# Fitting an antibody to a BolA/IbaG protein

An arginine projects from a helix on our target, offering both a charged tip and a long flank that an aromatic ring can lie against. The target is a BolA/IbaG family iron-sulfur metabolism protein from Pseudomonadota, and the binder is an antibody Fv.

Target sequence: MIADEMQERLRELQPSRLEIIDESEGHRGHGGWREGGETHFRIVIASPQFAGLGRVAQHRLVHRTLGDIVPRIHALALELAES

Starting antibody: VH: DVQLQESGPSLVKPSQTLSLTCSVTGDSITSNFWSWIRKFPGNRLEYMGYVDYDGDTPYNPSLKSRISITRDTSKNQYYLDLNSVTTEDTATYYCANLFNGYWGQGTLVTVSA VL: DIVLTQSPATLSVTPGNSVSLSCRASQSILKFLHWYQQKSHESPRLLIKFASELQSGIPSRFSGSGSGTDFTLSINSVETEDFGMYFCQQSKTDPMTFGGGTKLEIK

In silico complex, binder last:
């Protein structure tokens, strides 16, 4: 499952909170949607590694950490949190 | 494939509002950061601002009083409005995907009487 | 704002030789430094991300190094297609900023 792969990679950021939500069913019939899900994800993440980084840097760090998973999905939304 | 394309007028008079559209295909504008960047004569690049996935629009402070970035998620488009332009706003304007290195072709906007 | 100072402003090189381009930040940006190439009448192309990570599809003759305030883009054995402008860009601190560029031209 893509969500399991995401969770494993995001452990590198030592998150204090991590939630990965497959939102694919909510996009049924829209661009990039396909049967079987795993096309649209939301990630809620809080990490001490975000300290001192601007908002763009925090997002870019998450994208870097996910690496080659990102092109395998259609859409990714991030919710960054301090905790 | 993610593609971005700028559209809008190529000539704007001083004191008017410069308005541009970025049309995005191959990705949703609600899923990432979508930016406006301009290149002045003499090859200086300036990051103008972006719209994020929540619709928030942090701007470069140097432009904050004049810039507005908006989006229409149903058209998968986002927009630049730059108010009260002067000849110093003559530049090539790009839309860009913040993280993946995708840029539009750029559109030259000349501010002239 | 973080100022990125690129040097030299212009670099003339014979194809086949190697070059290094410098980018210096006014304060530490860790490794949040990215390199772009822009040829005449083209959009910028991302070459290197996070100081040293080669972007997919970019030839291995390009490499990046550095962290903190001092960064280098290296091109091993320059090819005629490499001539153009090179910009560094920081993403650590908002607003994101670009360097003034280095023009790579044929000697």
């Amino acid at each position: 499952m893509i969500a399991d792969e995401m969770q494993e990679r995001l452990r590198e950021l030592q998150p204090s909170r991590l939630e990965i939500i497959d939102e694919s069913e909510g996009h049924r019939g829209h661009g990039g949607w396909r049967e079987g899900g795993e096309t649209h994800f939301r990630i809620v993440i809080a990490s001490p590694q975000f300290a001192g980084l601007g908002r763009v840097a925090q997002h870019r760090l998450v994208h870097r950490t996910l690496g080659d998973i990102v092109p395998r999905i259609h859409a990714l939304a991030l919710e960054l949190a301090e905790s | 494939d993610v593609q971005l394309q700028e559209s809008g007028p190529s000539l704007v008079k001083p004191s008017q509002t410069l308005s541009l559209t970025c049309s995005v295909t191959g990705d949703s504008i609600t899923s990432n950061f979508w930016s406006w960047i301009r290149k002045f004569p003499g090859n200086r690049l300036e990051y103008m601002g972006y719209v994020d996935y929540d619709g928030d629009t942090p701007y470069n402070p140097s432009l904050k009083s004049r810039i507005s970035i908006t989006r229409d998620t149903s058209k998968n488009q986002y927009y630049l409005d730059l108010n009260s332009v002067t000849t110093e706003d003559t530049a090539t304007y790009y839309c860009a995907n913040l993280f993946n290195g995708y840029w539009g072709q750029g559109t030259l906007v000349t501010v002239s009487a | 704002d973080i100022v990125l100072t690129q040097s030299p402003a212009t670099l003339s090189v014979t194809p086949g030789n190697s070059v290094s381009l410098s980018c210096r930040a006014s304060q530490s940006i860790l490794k949040f430094l990215h390199w772009y190439q822009q040829k005449s009448h083209e959009s910028p192309r991302l070459l290197i991300k996070f100081a040293s990570e080669l972007q997919s599809g970019i030839p291995s003759r390009f490499s990046g190094s550095g962290s903190g305030t001092d960064f280098t883009l290296s091109i091993n054995s320059v090819e005629t297609e490499d001539f153009g402008m090179y910009f560094c860009q920081q993403s650590k601190t908002d607003p994101m900023t670009f360097g003034g560029g280095t023009k790579l031209e044929i000697k």

That arginine is R60, which starts out among heavy F99, light H34 and light F50. Antibody residues are always marked heavy or light, and the rest belong to the target. Numbering runs sequentially along each chain. All structures and binding outcomes here are computed, not measured.

## 1. Heavy S31->N

Heavy S31, in CDR-H1, rests against A75. On this prediction, heavy S31->N would strengthen binding, and the mutant becomes the current lead. The asparagine only grazes P71, too little to explain the gain.

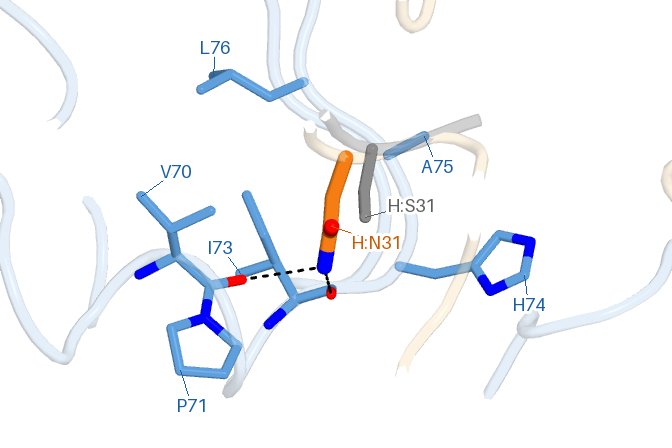
Heavy S31->N near P71, H74 and A75, with the old binder overlaid on the new pose, the old side chain gray, the new one orange and target residues blue. Throughout, dashed lines are the polar contacts of just the one model drawn; some don't hold up in repeat predictions, and the text doesn't count them.

## 2. Heavy P58->R + light S91->A

Neither heavy P58 in CDR-H2 nor light S91 in CDR-L3 has a consistent target contact. The modelled mutant performs worse than the current lead and is dropped. The pose shifts, with the arginine brushing R55 and the alanine A57. Repulsion between the arginines is possible, but either substitution could be responsible.

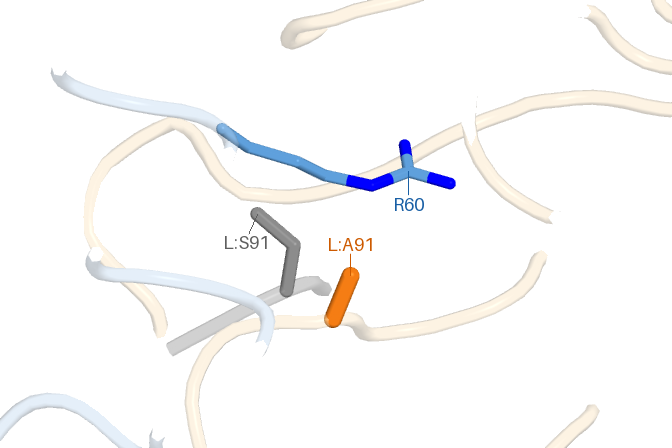
Light S91->A, shown with target R60.

## 3. Light F32->L

Light F32, in CDR-L1, lies against L53 and A57 in the starting design but lacks firm contacts in the current lead. By the model's reckoning, the leucine mutant is a far weaker binder. No reliable pose emerges, suggesting that a branched side chain cannot stand in for the flat ring.

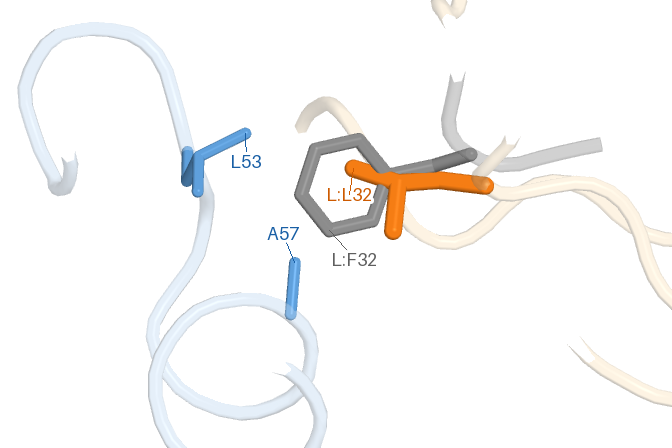
Light F32->L with target L53 and A57.

## 4. Heavy F33->D + light E53->K

Heavy F33 (CDR-H1) initially touches V56 and H59, and light E53 (CDR-L2) pairs with R64, though neither holds those contacts in the current lead. With both substitutions in place, predicted binding is much worse. The complex is uncertain, but losing a ring and putting positive charge near R64 are both plausible costs.

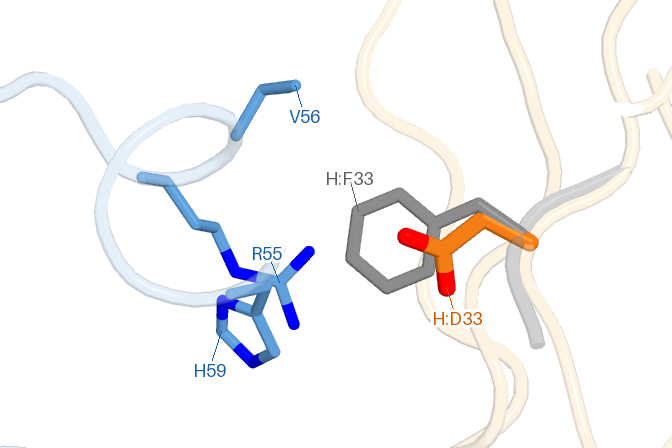
Heavy F33->D overlaid on the earlier pose, with target R55, V56 and H59.

## 5. Heavy N100->D + light L30->R

Heavy N100 in CDR-H3 and light L30 in CDR-L1 have no regular target partners. Once these substitutions are in, affinity is expected to be higher, and both join the current lead. The aspartate sits against H63 and hydrogen-bonds to it. The arginine lies along L53 and hydrogen-bonds to the A51 backbone. Either new polar contact may supply the gain.

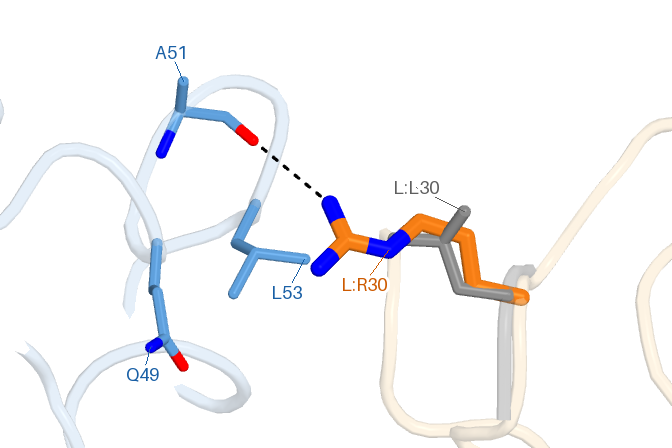
Light L30->R with target Q49, A51 and L53.

## 6. Heavy S28->L + light R30->W

Heavy S28, in CDR-H1, hydrogen-bonds to the backbone and side chain of H74, while light R30 holds A51 and L53. My reading of the prediction is that this pair greatly weakens binding. No dependable pose results, perhaps because neither hydrophobic replacement can reproduce the old hydrogen bonds.

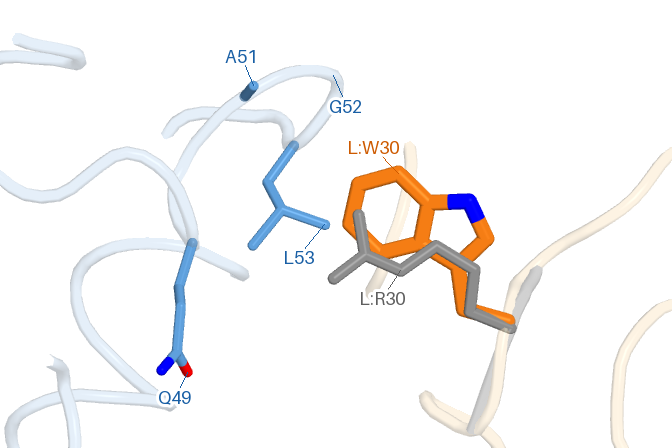
Light R30->W overlaid on the earlier pose, with target Q49, A51, G52 and L53.

## 7. Light K31->N

Light K31, in CDR-L1, makes no lasting target contact. On this prediction, asparagine would leave binding about the same, so the current lead stays. The new side chain just reaches R64, suggesting a peripheral position.

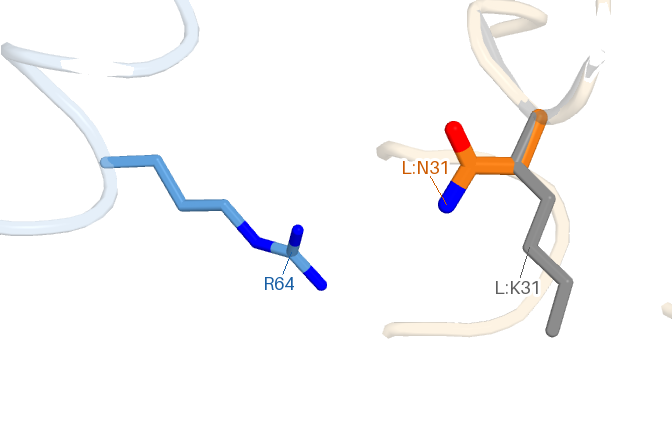
Light K31->N with target R64.

## 8. Light T93->I

Light T93, in CDR-L3, has no consistent partner on the target. The computed mutant performs far worse than the current lead and is set aside. Isoleucine skims G52 and G54. Elsewhere, heavy S28 and heavy T30 lose backbone bonds to H74, while heavy N31 gains one. That rearrangement may matter, but the local contacts do not explain the drop.

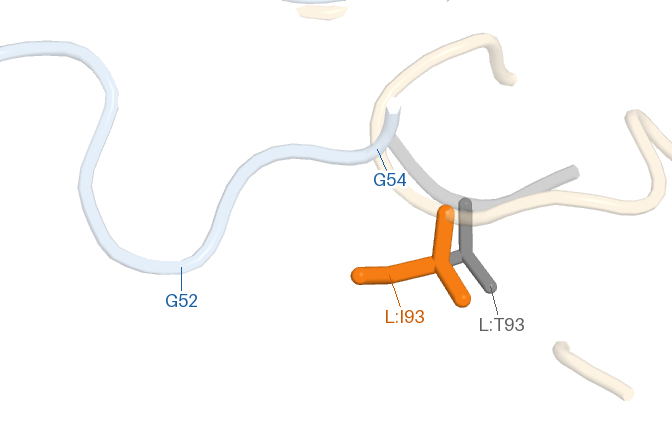
Light T93->I with target G52 and G54.

## 9. Heavy Y53->N

Heavy Y53, in CDR-H2, spans H59 on the helix and L76, A77 and L78 on a strand. By the model's reckoning, this mutant is a weaker binder. Asparagine hydrogen-bonds to the L76 backbone, but the ring's packing disappears and heavy D100 lets go of H63. A small polar group seems poor compensation for a broad aromatic surface.

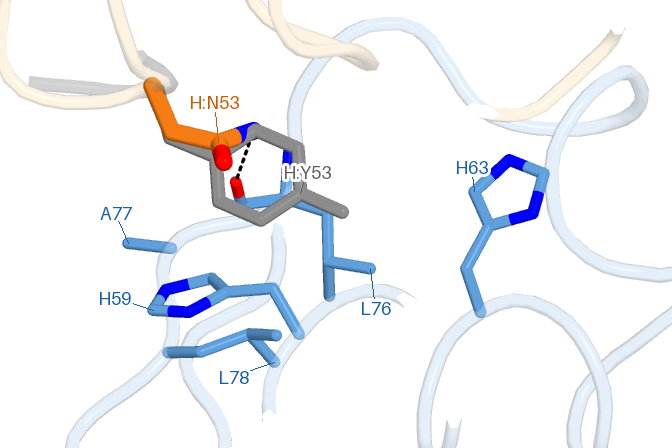
Heavy Y53->N with target H59, H63, L76, A77 and L78.

## 10. Heavy D52->N + light F32->G

Heavy D52, in CDR-H2, forms a salt bridge with R55, and light F32 now covers L53 and A57 again. With this pair in place, the antibody is predicted to bind far worse. Its placement is unresolved. The lost charge, the lost ring or glycine's added flexibility could each contribute.

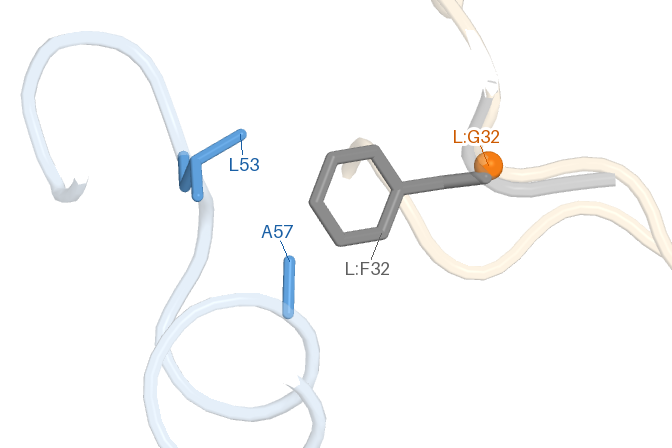
Light F32->G overlaid on the earlier pose, with target L53 and A57.

## 11. Heavy F33->L + light F50->V

Heavy F33 leans on H59, while light F50, in CDR-L2, lies against R60 and R64. Once both are replaced, computed affinity is much lower, and there is no trustworthy pose. Both replacements are hydrophobic, so ring size or shape probably matters in at least one position.

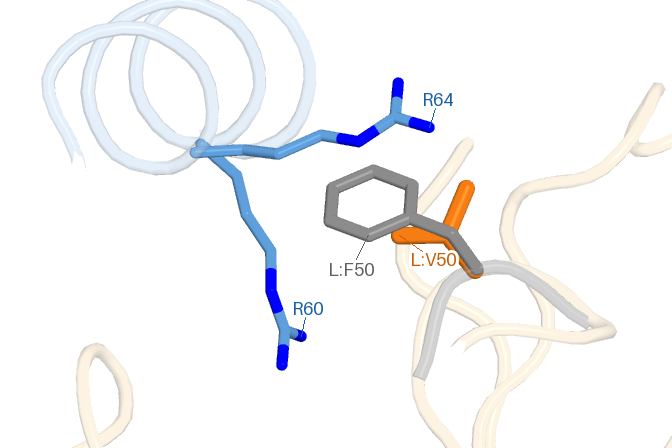
Light F50->V overlaid on the earlier pose, with target R60 and R64.

## 12. Heavy F99->H + light E53->W

Heavy F99, in CDR-H3, nestles among H59, R60 and H63, and light E53 forms a salt bridge with R64. My guess from the model is that these substitutions sharply weaken binding. No clear pose forms. Histidine makes a central ring smaller and more polar, while tryptophan removes the countercharge to R64, and either could hurt.

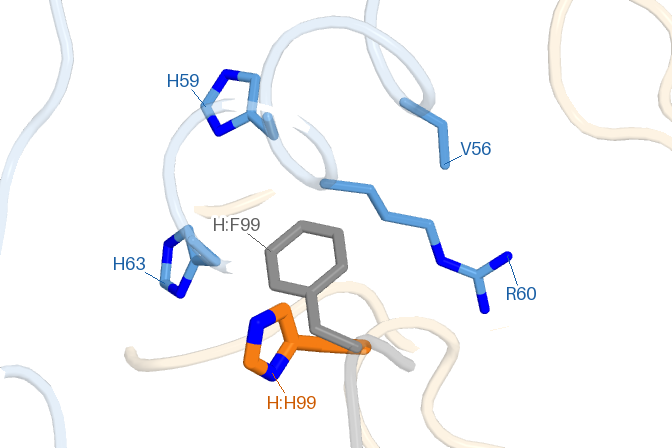
Heavy F99->H with target V56, H59, R60 and H63.

## 13. Heavy N31->S + light S52->K

Heavy N31 now hydrogen-bonds to the backbones of V70 and I73, while light S52, in CDR-L2, has no firm contact. On this prediction, the pair would make binding much weaker. The restored serine only brushes H74 and A75, and the lysine finds no partner. Heavy D100 loses its H63 bond, and light K31 comes close to the like-charged R64. Lost hydrogen bonds and repulsion may both contribute.

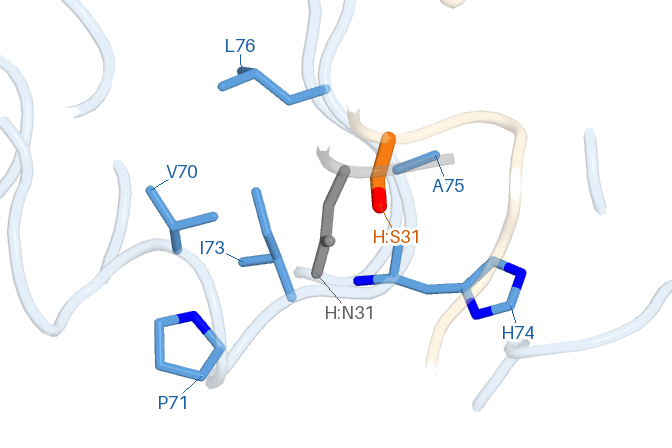
Heavy N31->S with target V70, I73, H74 and A75.

## 14. Heavy P58->Y + light T93->I

Heavy P58 grazes R55, and light T93 has no settled contact. The modelled mutant performs better than the current lead, and both substitutions are kept. The tyrosine makes no lasting contact and the isoleucine skims G52 and G54, while heavy F33 gains packing against R55 and V56.

Light T93->I alone fares far worse in mutant 8, so the tyrosine makes the difference in this background, perhaps by reshaping its loop. Its effect without the isoleucine is untested.

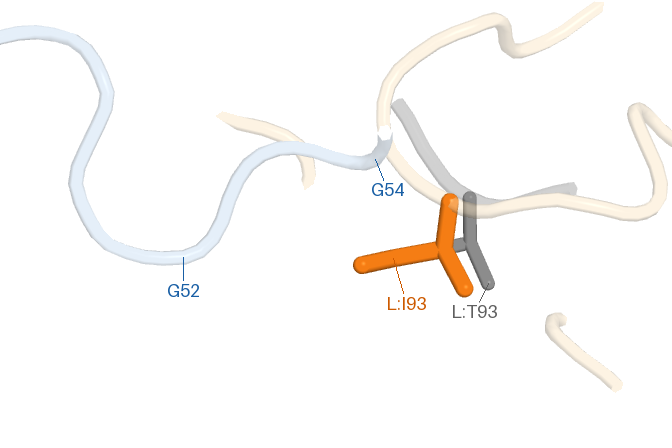
Light T93->I alongside target G52 and G54.

## 15. Heavy D52->L

Heavy D52 still pairs with R55. By the model's reckoning, the leucine mutant is a weaker binder than the current lead. Leucine settles against H59, and heavy D56 takes up a salt bridge with R55. These replacement contacts apparently fall short of the original pairing.

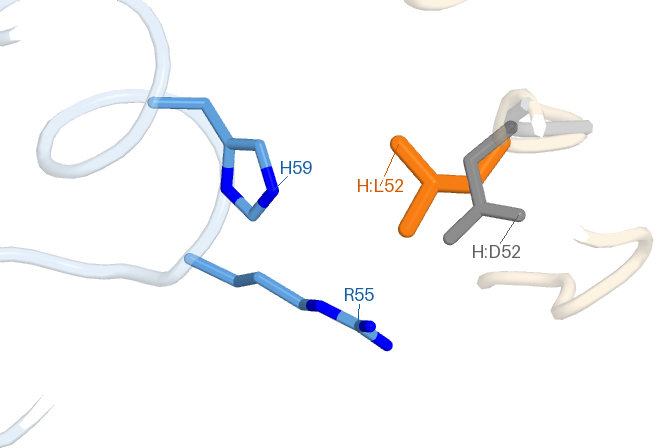
Heavy D52->L with target R55 and H59.

## 16. Light D94->N

Light D94, in CDR-L3, lightly touches G54, R55 and V56. With asparagine in place, predicted binding is far worse, and the pose is uncertain. Because the shape hardly changes, charge is the likely reason: an acid suits both R55 and the exposed backbone NH groups at the start of a helix.

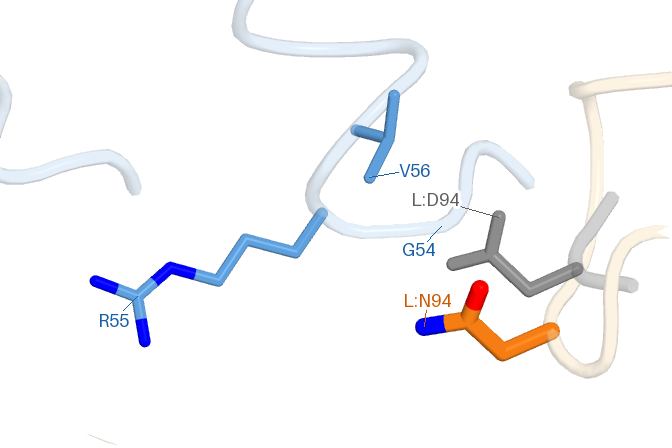
Light D94->N with target G54, R55 and V56.

## 17. Heavy F99->W

Heavy F99 fits against V56, H59, R60 and H63. Once tryptophan is in, affinity is expected to be much lower. The larger ring keeps H59, R60 and H63 but loses V56, and light R30 loses a hydrogen bond to the Q49 backbone. Together with the histidine in mutant 12, this suggests a site closely matched to phenylalanine.

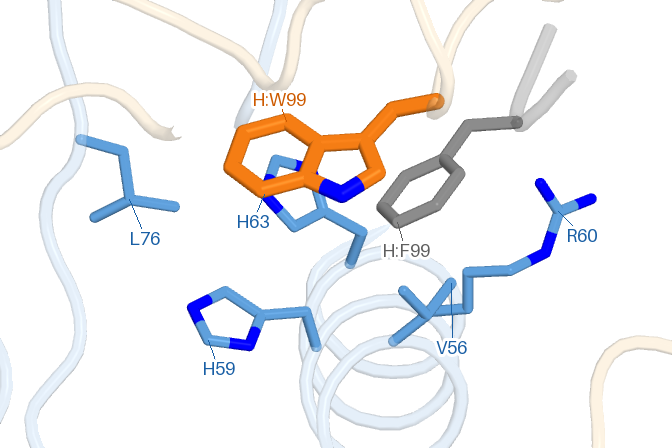
Heavy F99->W with target V56, H59, R60 and H63.

## What this target wants

The best design is mutant 14, carrying heavy S31->N + heavy P58->Y + heavy N100->D + light L30->R + light T93->I. It has a confidently modelled interface and is predicted to bind far better than the starting antibody.

Final antibody: VH: DVQLQESGPSLVKPSQTLSLTCSVTGDSITNNFWSWIRKFPGNRLEYMGYVDYDGDTYYNPSLKSRISITRDTSKNQYYLDLNSVTTEDTATYYCANLFDGYWGQGTLVTVSA VL: DIVLTQSPATLSVTPGNSVSLSCRASQSIRKFLHWYQQKSHESPRLLIKFASELQSGIPSRFSGSGSGTDFTLSINSVETEDFGMYFCQQSKIDPMTFGGGTKLEIK

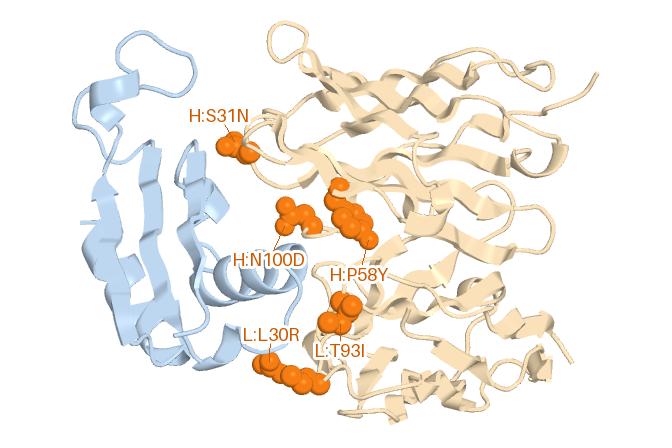
The final complex, with the target pale blue, the antibody pale orange and side chains that differ from the start as orange spheres.

The predictions favor aromatic rings along the target helix: heavy F99 among V56, H59, R60 and H63, heavy Y53 between helix and strand, and light F32 over L53 and A57. Heavy F33 and light F50 fit this pattern, though they change only in paired substitutions. Heavy Y50 and light M96 on V56, and light H34 on R60, remain untested.

They also favor acids facing the target's arginines: heavy D52 and light D94 near R55 and, less certainly, light E53 at R64. At the edges, they prefer polar side chains that reach the target backbone, such as heavy N31 and light R30. The latter arrives with heavy D100, whose H63 contact does not persist in the final model. Light I93 is favored only alongside heavy Y58.

The changes to avoid, on these predictions, are shrinking the interface rings, enlarging heavy F99 and neutralizing the acids around R55.